Q: The target is a bacterial polymerase nucleotidyl transferase domain-containing protein: MSVRVGFTKFRQQMLEQELKGIEDMLPNLGVEQVILTGDMVSGDYSPDSRIDLIVVHKTDLCFGRRADFFSWHLDSIVAVDTQVYTPEEFETCRESLPALKMACETGRVIFNA

The starting antibody Fv, numbered sequentially along each chain, is: VH: QVQLVQSGAELKKPGSSVKVSCKASGYTPDGYAMNWVKQAPGQGLEWIGRIRLKYGRKHYNQDFKDKATLTVDKSTNTAYMELSSLRSEDTAVYYCARFHIAKEHDWGQGTLVTVSS VL: DIQMTQSPSTLSASVGDRVTITCKASENIGGFISWYQQKPGKAPKLLIYGAKNLDTGVPSRFSGSGSGTDFTLTISSLQPDDFATYYCGQEYGEPETFGQGTKVEVK

Predicted starting complex, target first:
């Protein structure tokens, strides 16, 4: 039996448990929308899989500084990648930016304000 | 709606310790965190630290890492803060609070801890 | 640490006055700031979250403004119930920090 297969199933269970806790917090973070993407949507888990989120949120922060708030308050025991777009950026770029296009085509909306 | 009810006032001698409780009445999702805040007499607010109910993960203000210990009992929805090696400057009202960007900022009623010989 | 510098420290005002309290963050905190009211012997009470959003039940004479580093709490027409101490607090990053407070007192 492969140790790698055991790690992948353990990783999937950890991610699913953490996602449920994250979903409970989303109404209280003041965001407009959250879309789950990546391995948790495709089902193609690996031992390095993480929670991948696209967040729509009004902010004056530059793109590279937006995730810090979410990292602080989500405080996850598993890796969470958070890409934050303003509502204007999301609507303007949803067909042209690969991450947003993928999120709109294949992602799972887990929160709407 | 959540209400935070803290344990009663404490009068302590220098060198002793005290454990303050904060019980949440009502549903508290696992993702929520309990914050602790100090307010010395006539002073402002000072963040002590935070404990997340899920897994008991803790973060401390560096100024309090050797003074305060945060714990949680999920079965009773109760958070605890223990202050060790009490000194006169530890005299303050201590609050528990839930902070987040959304509209649920709940504060406990405060616990006066007085340290005197 | 993100320093929150609040001014003025004390403000004397009369009922009906427009009151403005400012808070300056030492770095860009976006809109991750809250405003609290505290009366003697009571816990702080949330007034404004996310820089601009009134908490439920807070009178509309309270408003918040600003972004980035400079934030303002405004009371458009001071009422007798508004004499209190006001604090800003940032929730952007660790450690969470508060302004020093502004005491609004009767003139």
């Amino acid at each position: 039996m492969s140790v790698r297969v055991g790690f992948t199933k353990f990783r999937q269970q950890m991610l699913e448990q953490e996602l449920k806790g994250i979903e409970d917090m989303l109404p209280n973070l003041g965001v407009e929308q959250v879309i789950l993407t990546g391995d948790m949507v495709s089902g193609d888990y690996s031992p390095d899989s993480r929670i991948d989120l696209i967040v729509v949120h009004k902010t004056d922060l530059c793109f590279g500084r937006r995730a810090d708030f979410f990292s602080w308050h989500l405080d996850s025991i598993v890796a969470v990648d958070t890409q934050v777009y303003t509502p204007e950026e999301f609507e303007t770029c949803r067909e042209s930016l690969p991450a947003l296009k993928m999120a709109c085509e294949t992602g799972r909306v887990i929160f709407n304000a | 709606q959540v209400q935070l009810v803290q344990s009663g006032a404490e009068l302590k001698k220098p060198g002793s310790s005290v454990k303050v409780s904060c019980k949440a009445s009502g549903y508290t999702p696992d993702g929520y965190a309990m914050n602790w805040v100090k307010q010395a007499p006539g002073q402002g607010l000072e963040w002590i630290g935070r404990i997340r109910l899920k897994y008991g993960r803790k973060h401390y203000n560096q100024d309090f890492k050797d003074k305060a210990t945060l714990t949680v009992d999920k079965s009773t929805n109760t958070a605890y803060m223990e202050l060790s090696s009490l000194r006169s400057e530890d005299t303050a009202v201590y609050y528990c609070a839930r902070f987040h960007i959304a509209k649920e900022h709940d504060w406990g009623q405060g616990t006066l801890v007085t340290v005197s010989s | 640490d993100i320093q929150m510098t609040q001014s003025p420290s004390t403000l004397s005002a009369s009922v009906g006055d427009r009151v403005t309290i400012t808070c300056k963050a030492s770095e860009n905190i976006g809109g991750f700031i809250s405003w609290y009211q505290q009366k003697p012997g009571k816990a702080p009470k949330l007034l404004i979250y996310g820089a601009k959003n009134l908490d439920t039940g807070v009178p509309s004479r309270f408003s918040g403004s600003g972004s980035g580093t400079d934030f303002t709490l405004t009371i458009s027409s001071l009422q007798p119930d508004d004499f209190a101490t006001y604090y800003c607090g940032q929730e952007y990053g660790e450690p969470e920090t508060f302004g020093q407070g502004t005491k609004v007192e009767v003139k």

A: All structures and outcomes here are a model's predictions, plausible but unverified by measurement.

Q: Is the mutant with heavy-chain Ala102 to Lys a weaker or stronger partner for the target?

A: Neither, by prediction. This CDR-H3 residue grips target Asn28 through a backbone-to-backbone hydrogen bond, which lysine makes too. The longer side chain also reaches target Gly30, to no evident benefit, so the starting design remains the running best.

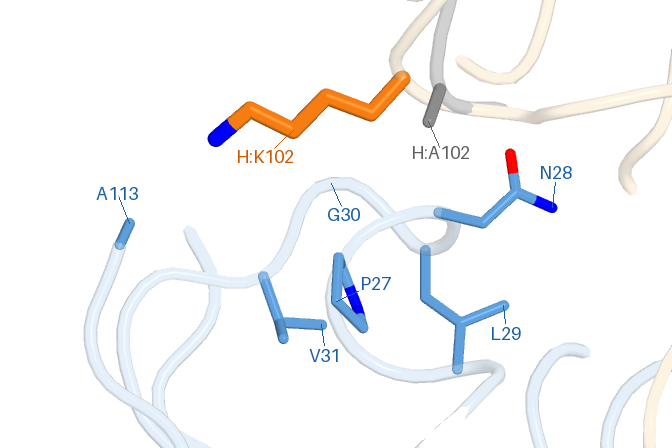
Heavy-chain Ala102 to Lys, with the old side chain gray, the new one orange, and target residues including Asn28 and Gly30 blue. In every panel, a dashed line is a polar contact in that particular model; the text follows the consensus of the predictions, so the two can differ.

Q: How does pairing heavy-chain Ile101 to Val with Ala102 to Gly alter recognition of the target?

A: Predicted recognition is essentially unchanged, and neither swap is kept. Valine, though smaller, still rests against the hydrophobic target residues Leu29 and Phe69. Glycine all but lets go of target Asn28, suggesting that this contact from position 102 is dispensable.

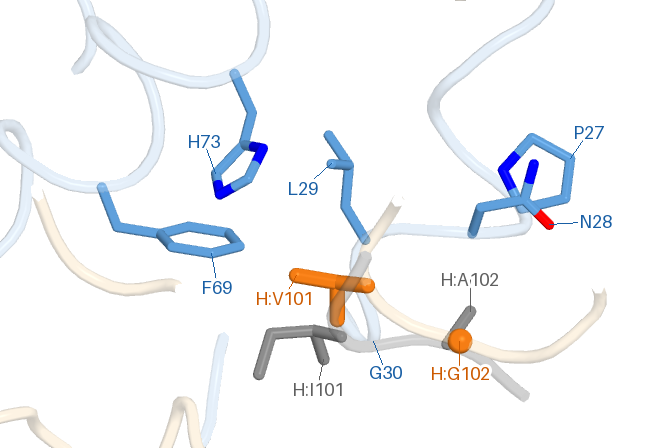
Heavy-chain Ile101 to Val and Ala102 to Gly, beside target Asn28, Leu29 and Phe69.

Q: Is binding up, down or flat after heavy-chain Arg50 to Ile and Arg52 to Lys?

A: Sharply down, in the model, so both are dropped. In CDR-H2, Arg50 lies against target Trp72, hydrogen-bonds to its backbone and forms a salt bridge with target Asp75. Heavy-chain Arg52 bonds to the backbone of target Leu74 and Asp75. The mutant cannot be placed reliably on the target, and this pair alone cannot show which swap is responsible.

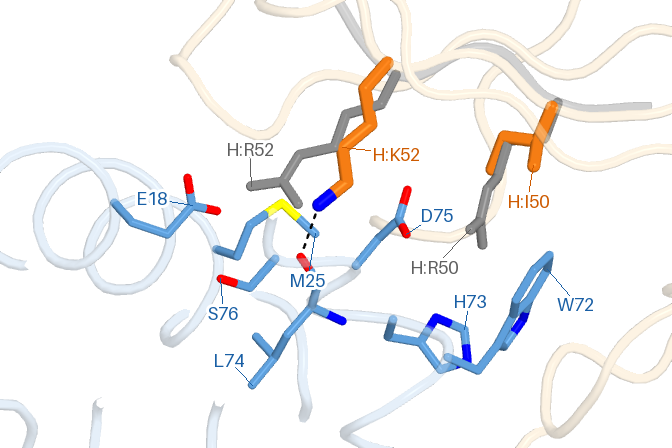
Heavy-chain Arg50 to Ile and Arg52 to Lys, with target Trp72, Leu74 and Asp75.

Q: Does heavy-chain Tyr55 to Asn make a weaker or stronger partner?

A: Apparently neither, as modelled, so tyrosine stays. Its ring in CDR-H2 leans on target Ile77, which the shorter, polar asparagine only grazes. That hydrophobic contact seems to contribute little.

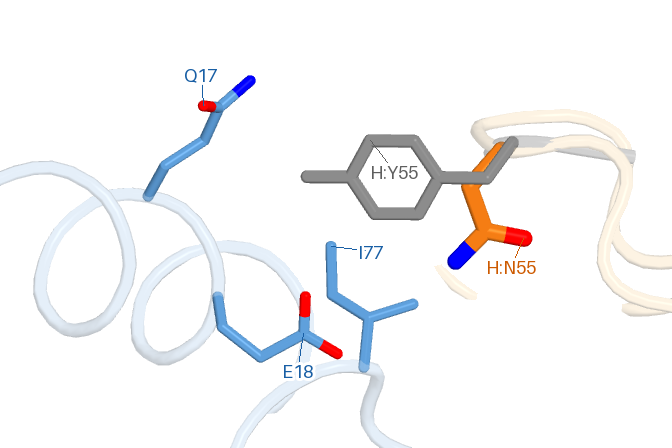
Heavy-chain Tyr55 to Asn, near target Gln17, Glu18 and Ile77.

Q: What does heavy-chain Arg50 to Ser do to recognition?

A: Predicted recognition worsens greatly, and the swap is discarded. No convincing bound arrangement emerges, and this time position 50 alone has changed. Serine is short and neutral, so it probably can neither cover target Trp72 nor pair with the negative charge of target Asp75.

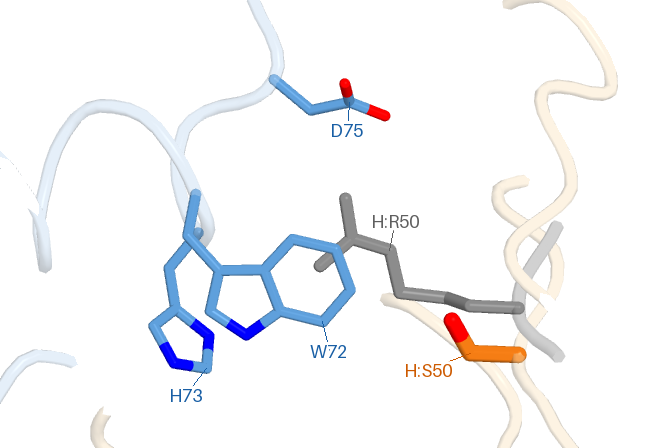
Heavy-chain Arg50 to Ser, with target Trp72, His73 and Asp75.

Q: Up, down or flat: binding after heavy-chain Arg52 to Tyr?

A: Far down, by prediction, so the running best stands. Arginine donates hydrogen bonds to the target backbone at Leu74 and Asp75; with tyrosine, the model finds no dependable fit. This acidic spot probably suits a flexible, positive side chain better than a bulky, neutral ring.

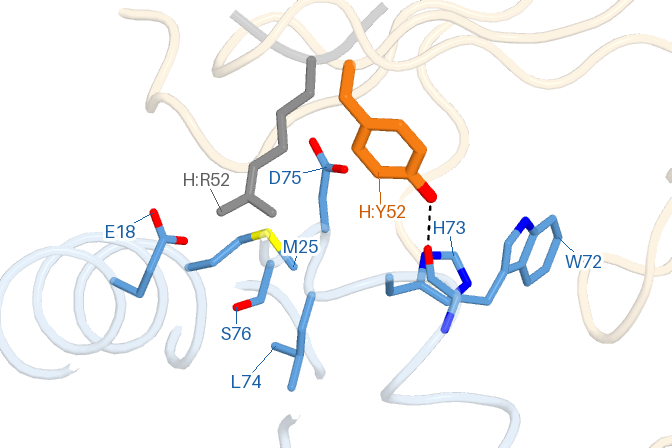
Heavy-chain Arg52 to Tyr, beside target Leu74 and Asp75.

Q: Is the heavy-chain His100 to Lys mutant a weaker or stronger partner?

A: It is predicted to be about equal and is not adopted. Histidine and lysine both sit against target Asn28 from CDR-H3, so that contact does not appear to need a ring.

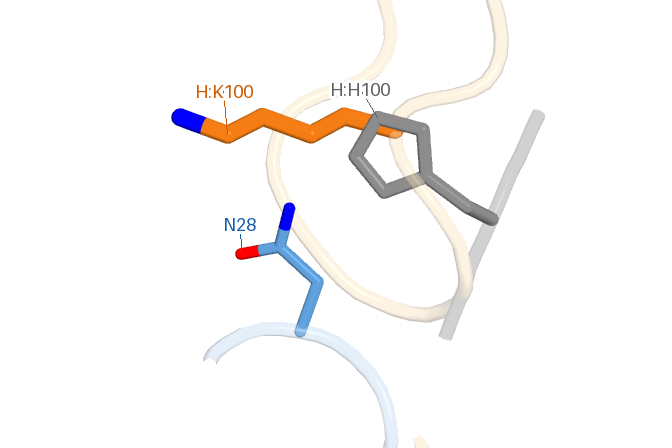
Heavy-chain His100 to Lys beside target Asn28, with the old binder laid onto the new pose.

Q: How does recognition respond to heavy-chain Gly31 to Tyr with light-chain Tyr92 to His?

A: Modelled recognition hardly moves, and neither is kept. In CDR-H1, where glycine made scant contact, tyrosine rests on target Asp24 and Met25 and bonds to the former's backbone. In CDR-L3, histidine gives up tyrosine's hydrogen bonds to target Arg65 and Asp68 and its close fit against target Leu61 and Phe69. A gain may offset a loss, or both may matter little.

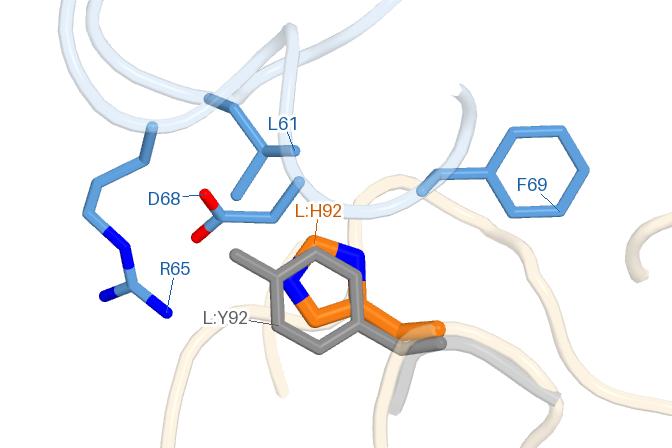
Light-chain Tyr92 to His, with target Leu61, Arg65, Asp68 and Phe69.

Q: Does binding go up, go down or stay flat with light-chain Tyr92 to Lys?

A: Predicted binding falls steeply, so tyrosine stays. The mutant has no trustworthy placement to inspect. Lysine removes the ring lying against target Leu61 and Phe69 and would bring a positive charge near target Arg65. Either could explain why the aromatic, mostly neutral histidine fares better, though that swap has a companion.

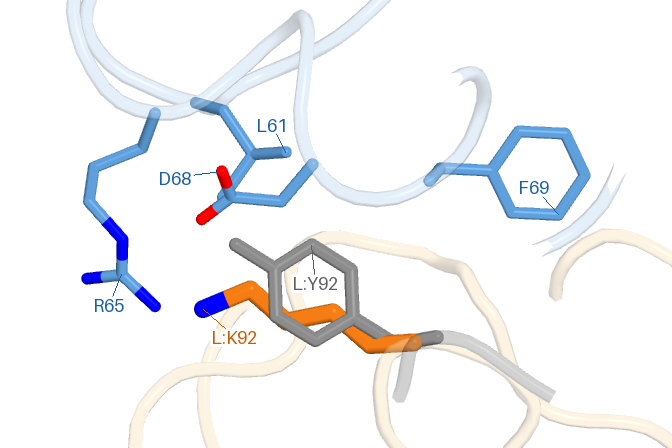
Light-chain Tyr92 to Lys laid onto the earlier design's pose, with target Leu61, Arg65, Asp68 and Phe69.

Q: Do heavy-chain His100 to Gln and light-chain Glu96 to Ala give a weaker or stronger partner?

A: A much weaker one, the model suggests, and both are rejected. The histidine contacts target Asn28, and the CDR-L3 glutamate hydrogen-bonds to target Trp72; the mutant has no clear docking position. Alanine's side chain cannot make that bond, and heavy-chain position 100 tolerates lysine, so suspicion falls on the light-chain swap, but it is not tested alone.

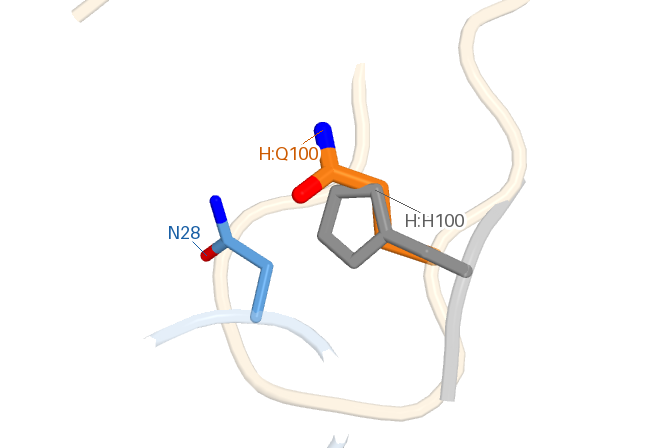
Heavy-chain His100 to Gln, next to target Asn28.

Q: How do heavy-chain Arg50 to Met and Arg57 to Asn change recognition?

A: Computed recognition becomes far worse, so neither goes forward. Both CDR-H2 arginines form salt bridges with target Asp75, and with neutral replacements the model settles on no credible complex. This fits the other losses of heavy-chain Arg50, leaving the separate importance of heavy-chain Arg57 unknown.

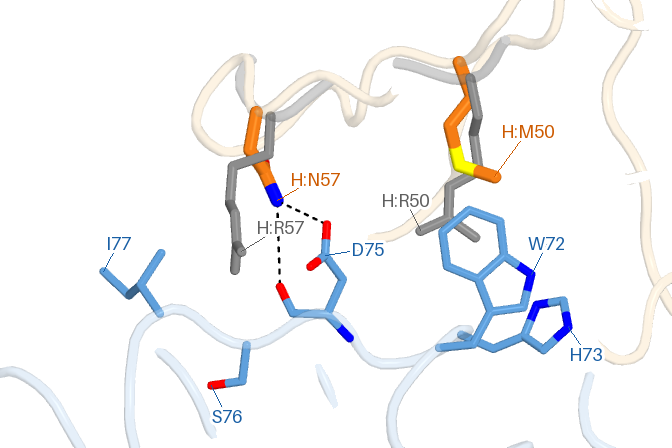
Heavy-chain Arg50 to Met and Arg57 to Asn, with target Trp72, Asp75, Ser76 and Ile77.

Q: Up, down or flat: binding after light-chain Phe32 to Tyr?

A: Up by a large margin, in the prediction, and this becomes the running best. The CDR-L1 ring still nestles against target His57 and Phe69, while the added hydroxyl allows a hydrogen bond to that histidine. Gaining a polar bond while preserving the aromatic fit probably explains the improvement, even though heavy-chain contacts with target Ser76 and Leu29 slip away.

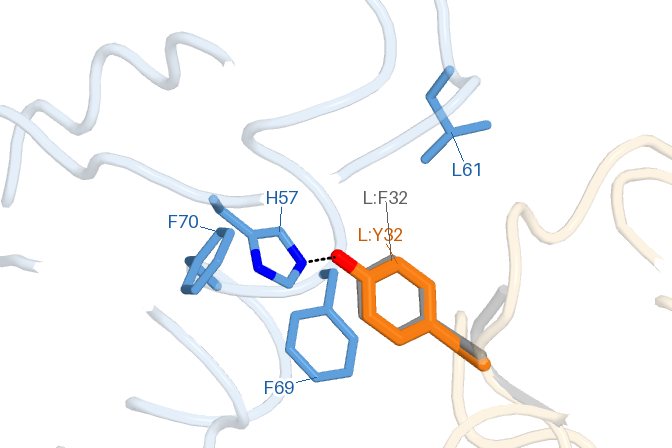
Light-chain Phe32 to Tyr, beside target His57 and Phe69.

Q: On that background, do heavy-chain Tyr55 to Asn and light-chain Gly93 to Leu make a weaker or stronger partner?

A: Neither, going by the model, so the running best holds. Asparagine again largely loses target Ile77, while leucine in CDR-L3 reaches target Asp68, where glycine merely brushed target Trp72. Hydrogen bonds to target Gln17 and Arg65 also drop out elsewhere, and the new packing brings no net advantage.

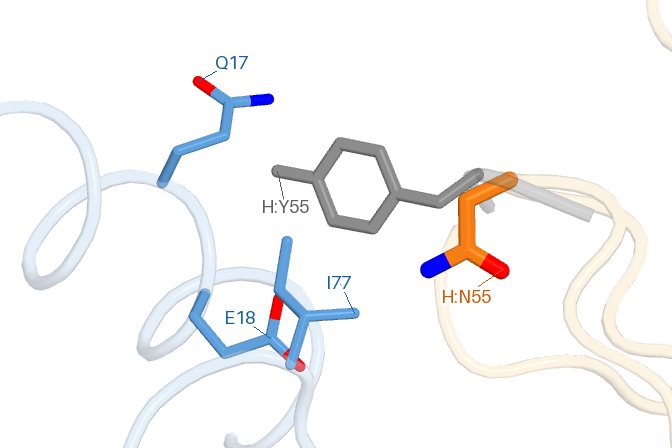
Heavy-chain Tyr55 to Asn, with target Gln17, Glu18 and Ile77.

Q: How does heavy-chain Lys103 to Gln affect recognition?

A: Recognition is predicted to stay much the same, and lysine is retained. It has no consistent target contact from its place in CDR-H3, whereas glutamine hydrogen-bonds to target Asn28. The new bond may only repay the cost of giving up bonds to water.

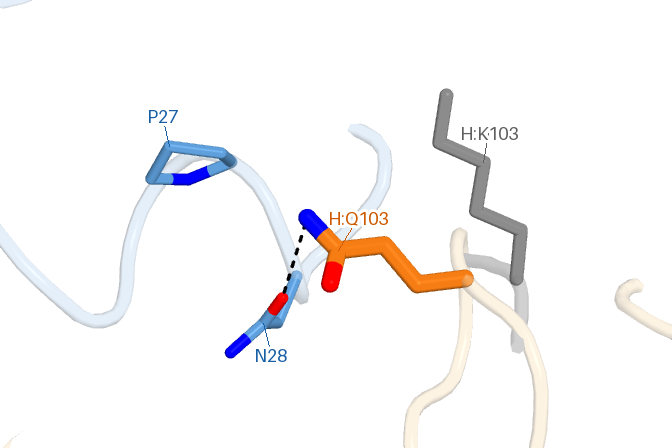
Heavy-chain Lys103 to Gln, near target Pro27 and Asn28.

Q: Is binding up, down or flat after heavy-chain Arg52 to Lys with light-chain Glu94 to Pro?

A: Up, as computed, and both join light-chain Tyr32 in the running best. Just before the swap, arginine bonds to the backbone of target Leu74. Lysine keeps that bond and the positive charge, and also lies against target Asp75 and bonds to its backbone. Proline rests on target Trp72 as glutamate did, and may stiffen CDR-L3. Neither can be credited alone, but the earlier failure of lysine here now looks attributable to the accompanying loss of heavy-chain Arg50.

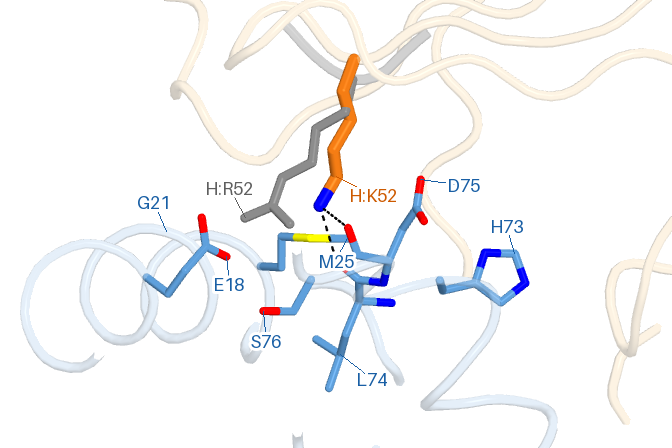
Heavy-chain Arg52 to Lys, beside target Leu74 and Asp75.

Q: Is the mutant with heavy-chain Ile101 to Leu and Ala102 to Lys a weaker or stronger partner?

A: Neither is the expectation, and the pair is set aside. Leucine keeps target Phe69 but loses isoleucine's contacts with target Leu29 and His73 and its backbone bond to target Asn28. Lysine preserves alanine's hold on that asparagine, which may help the loop tolerate the change.

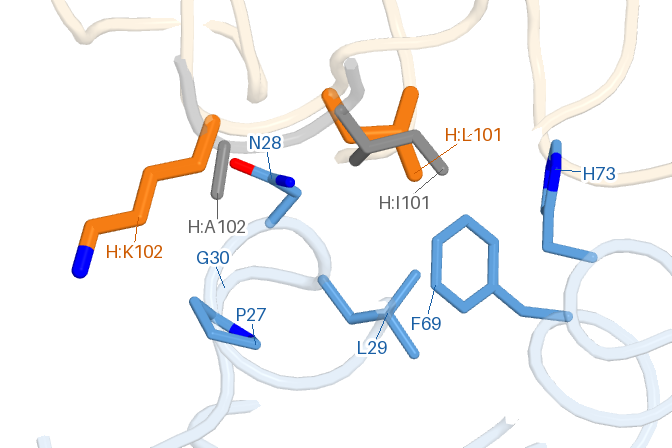
Heavy-chain Ile101 to Leu and Ala102 to Lys, with target Asn28, Leu29, Phe69 and His73.

Q: How does heavy-chain Ile101 to Leu by itself alter recognition?

A: Predicted recognition is about the same, so isoleucine stays. Here leucine retains the backbone bond to target Asn28 and the contacts with target Leu29 and Phe69, losing target His73. The patch seems to accept several aliphatic shapes.

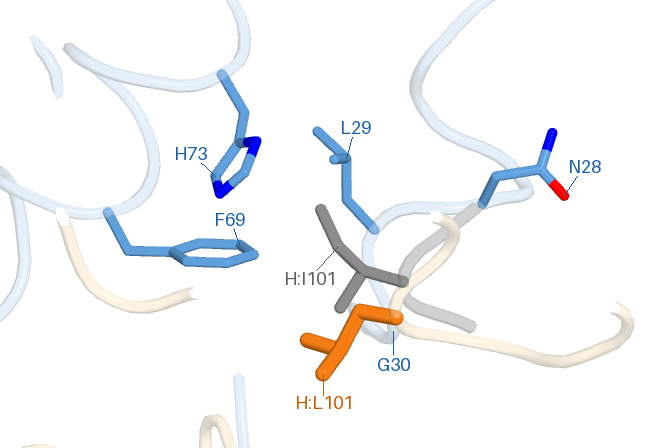
Heavy-chain Ile101 to Leu, with target Asn28, Leu29, Phe69 and His73.

Q: Which design is best overall?

A: The one combining light-chain Phe32 to Tyr, light-chain Glu94 to Pro and heavy-chain Arg52 to Lys. It is predicted to bind far better than the start, with a confidently modelled interface.

Its sequence is: VH: QVQLVQSGAELKKPGSSVKVSCKASGYTPDGYAMNWVKQAPGQGLEWIGRIKLKYGRKHYNQDFKDKATLTVDKSTNTAYMELSSLRSEDTAVYYCARFHIAKEHDWGQGTLVTVSS VL: DIQMTQSPSTLSASVGDRVTITCKASENIGGYISWYQQKPGKAPKLLIYGAKNLDTGVPSRFSGSGSGTDFTLTISSLQPDDFATYYCGQEYGPPETFGQGTKVEVK

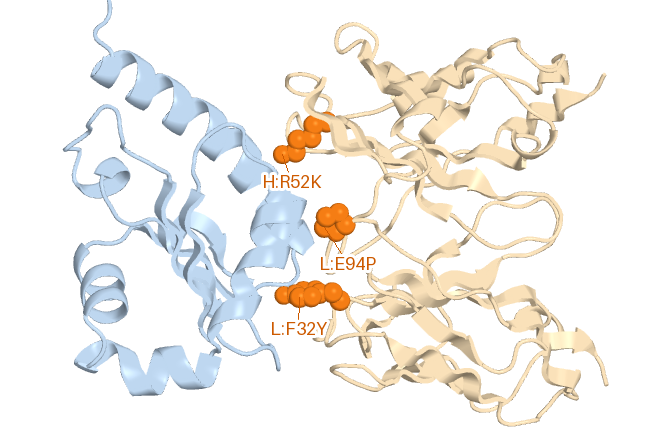
The whole final complex, with the target pale blue, the binder pale orange and the side chains that differ from the start as orange spheres.

Q: What does this target want from a binder?

A: The predictions favor long, positive side chains around target Asp75: arginine at heavy-chain 50 and lysine or arginine at heavy-chain 52, supported by heavy-chain Arg57 and His59. They favor keeping target Trp72 surrounded by heavy-chain Trp47 and Arg50 and light-chain Pro94 and Glu96. Near target Phe69 they favor aromatic rings, with light-chain Tyr32 bonding to target His57 and light-chain Tyr92 to target Arg65.

CDR-H3 looks more forgiving: heavy-chain 101 accepts several aliphatic residues, and extra contacts around target Asn28 bring no predicted gain. The changes to avoid are neutral replacements for heavy-chain Arg50, tyrosine at heavy-chain 52, lysine at light-chain 92 and, less certainly, removal of light-chain Glu96.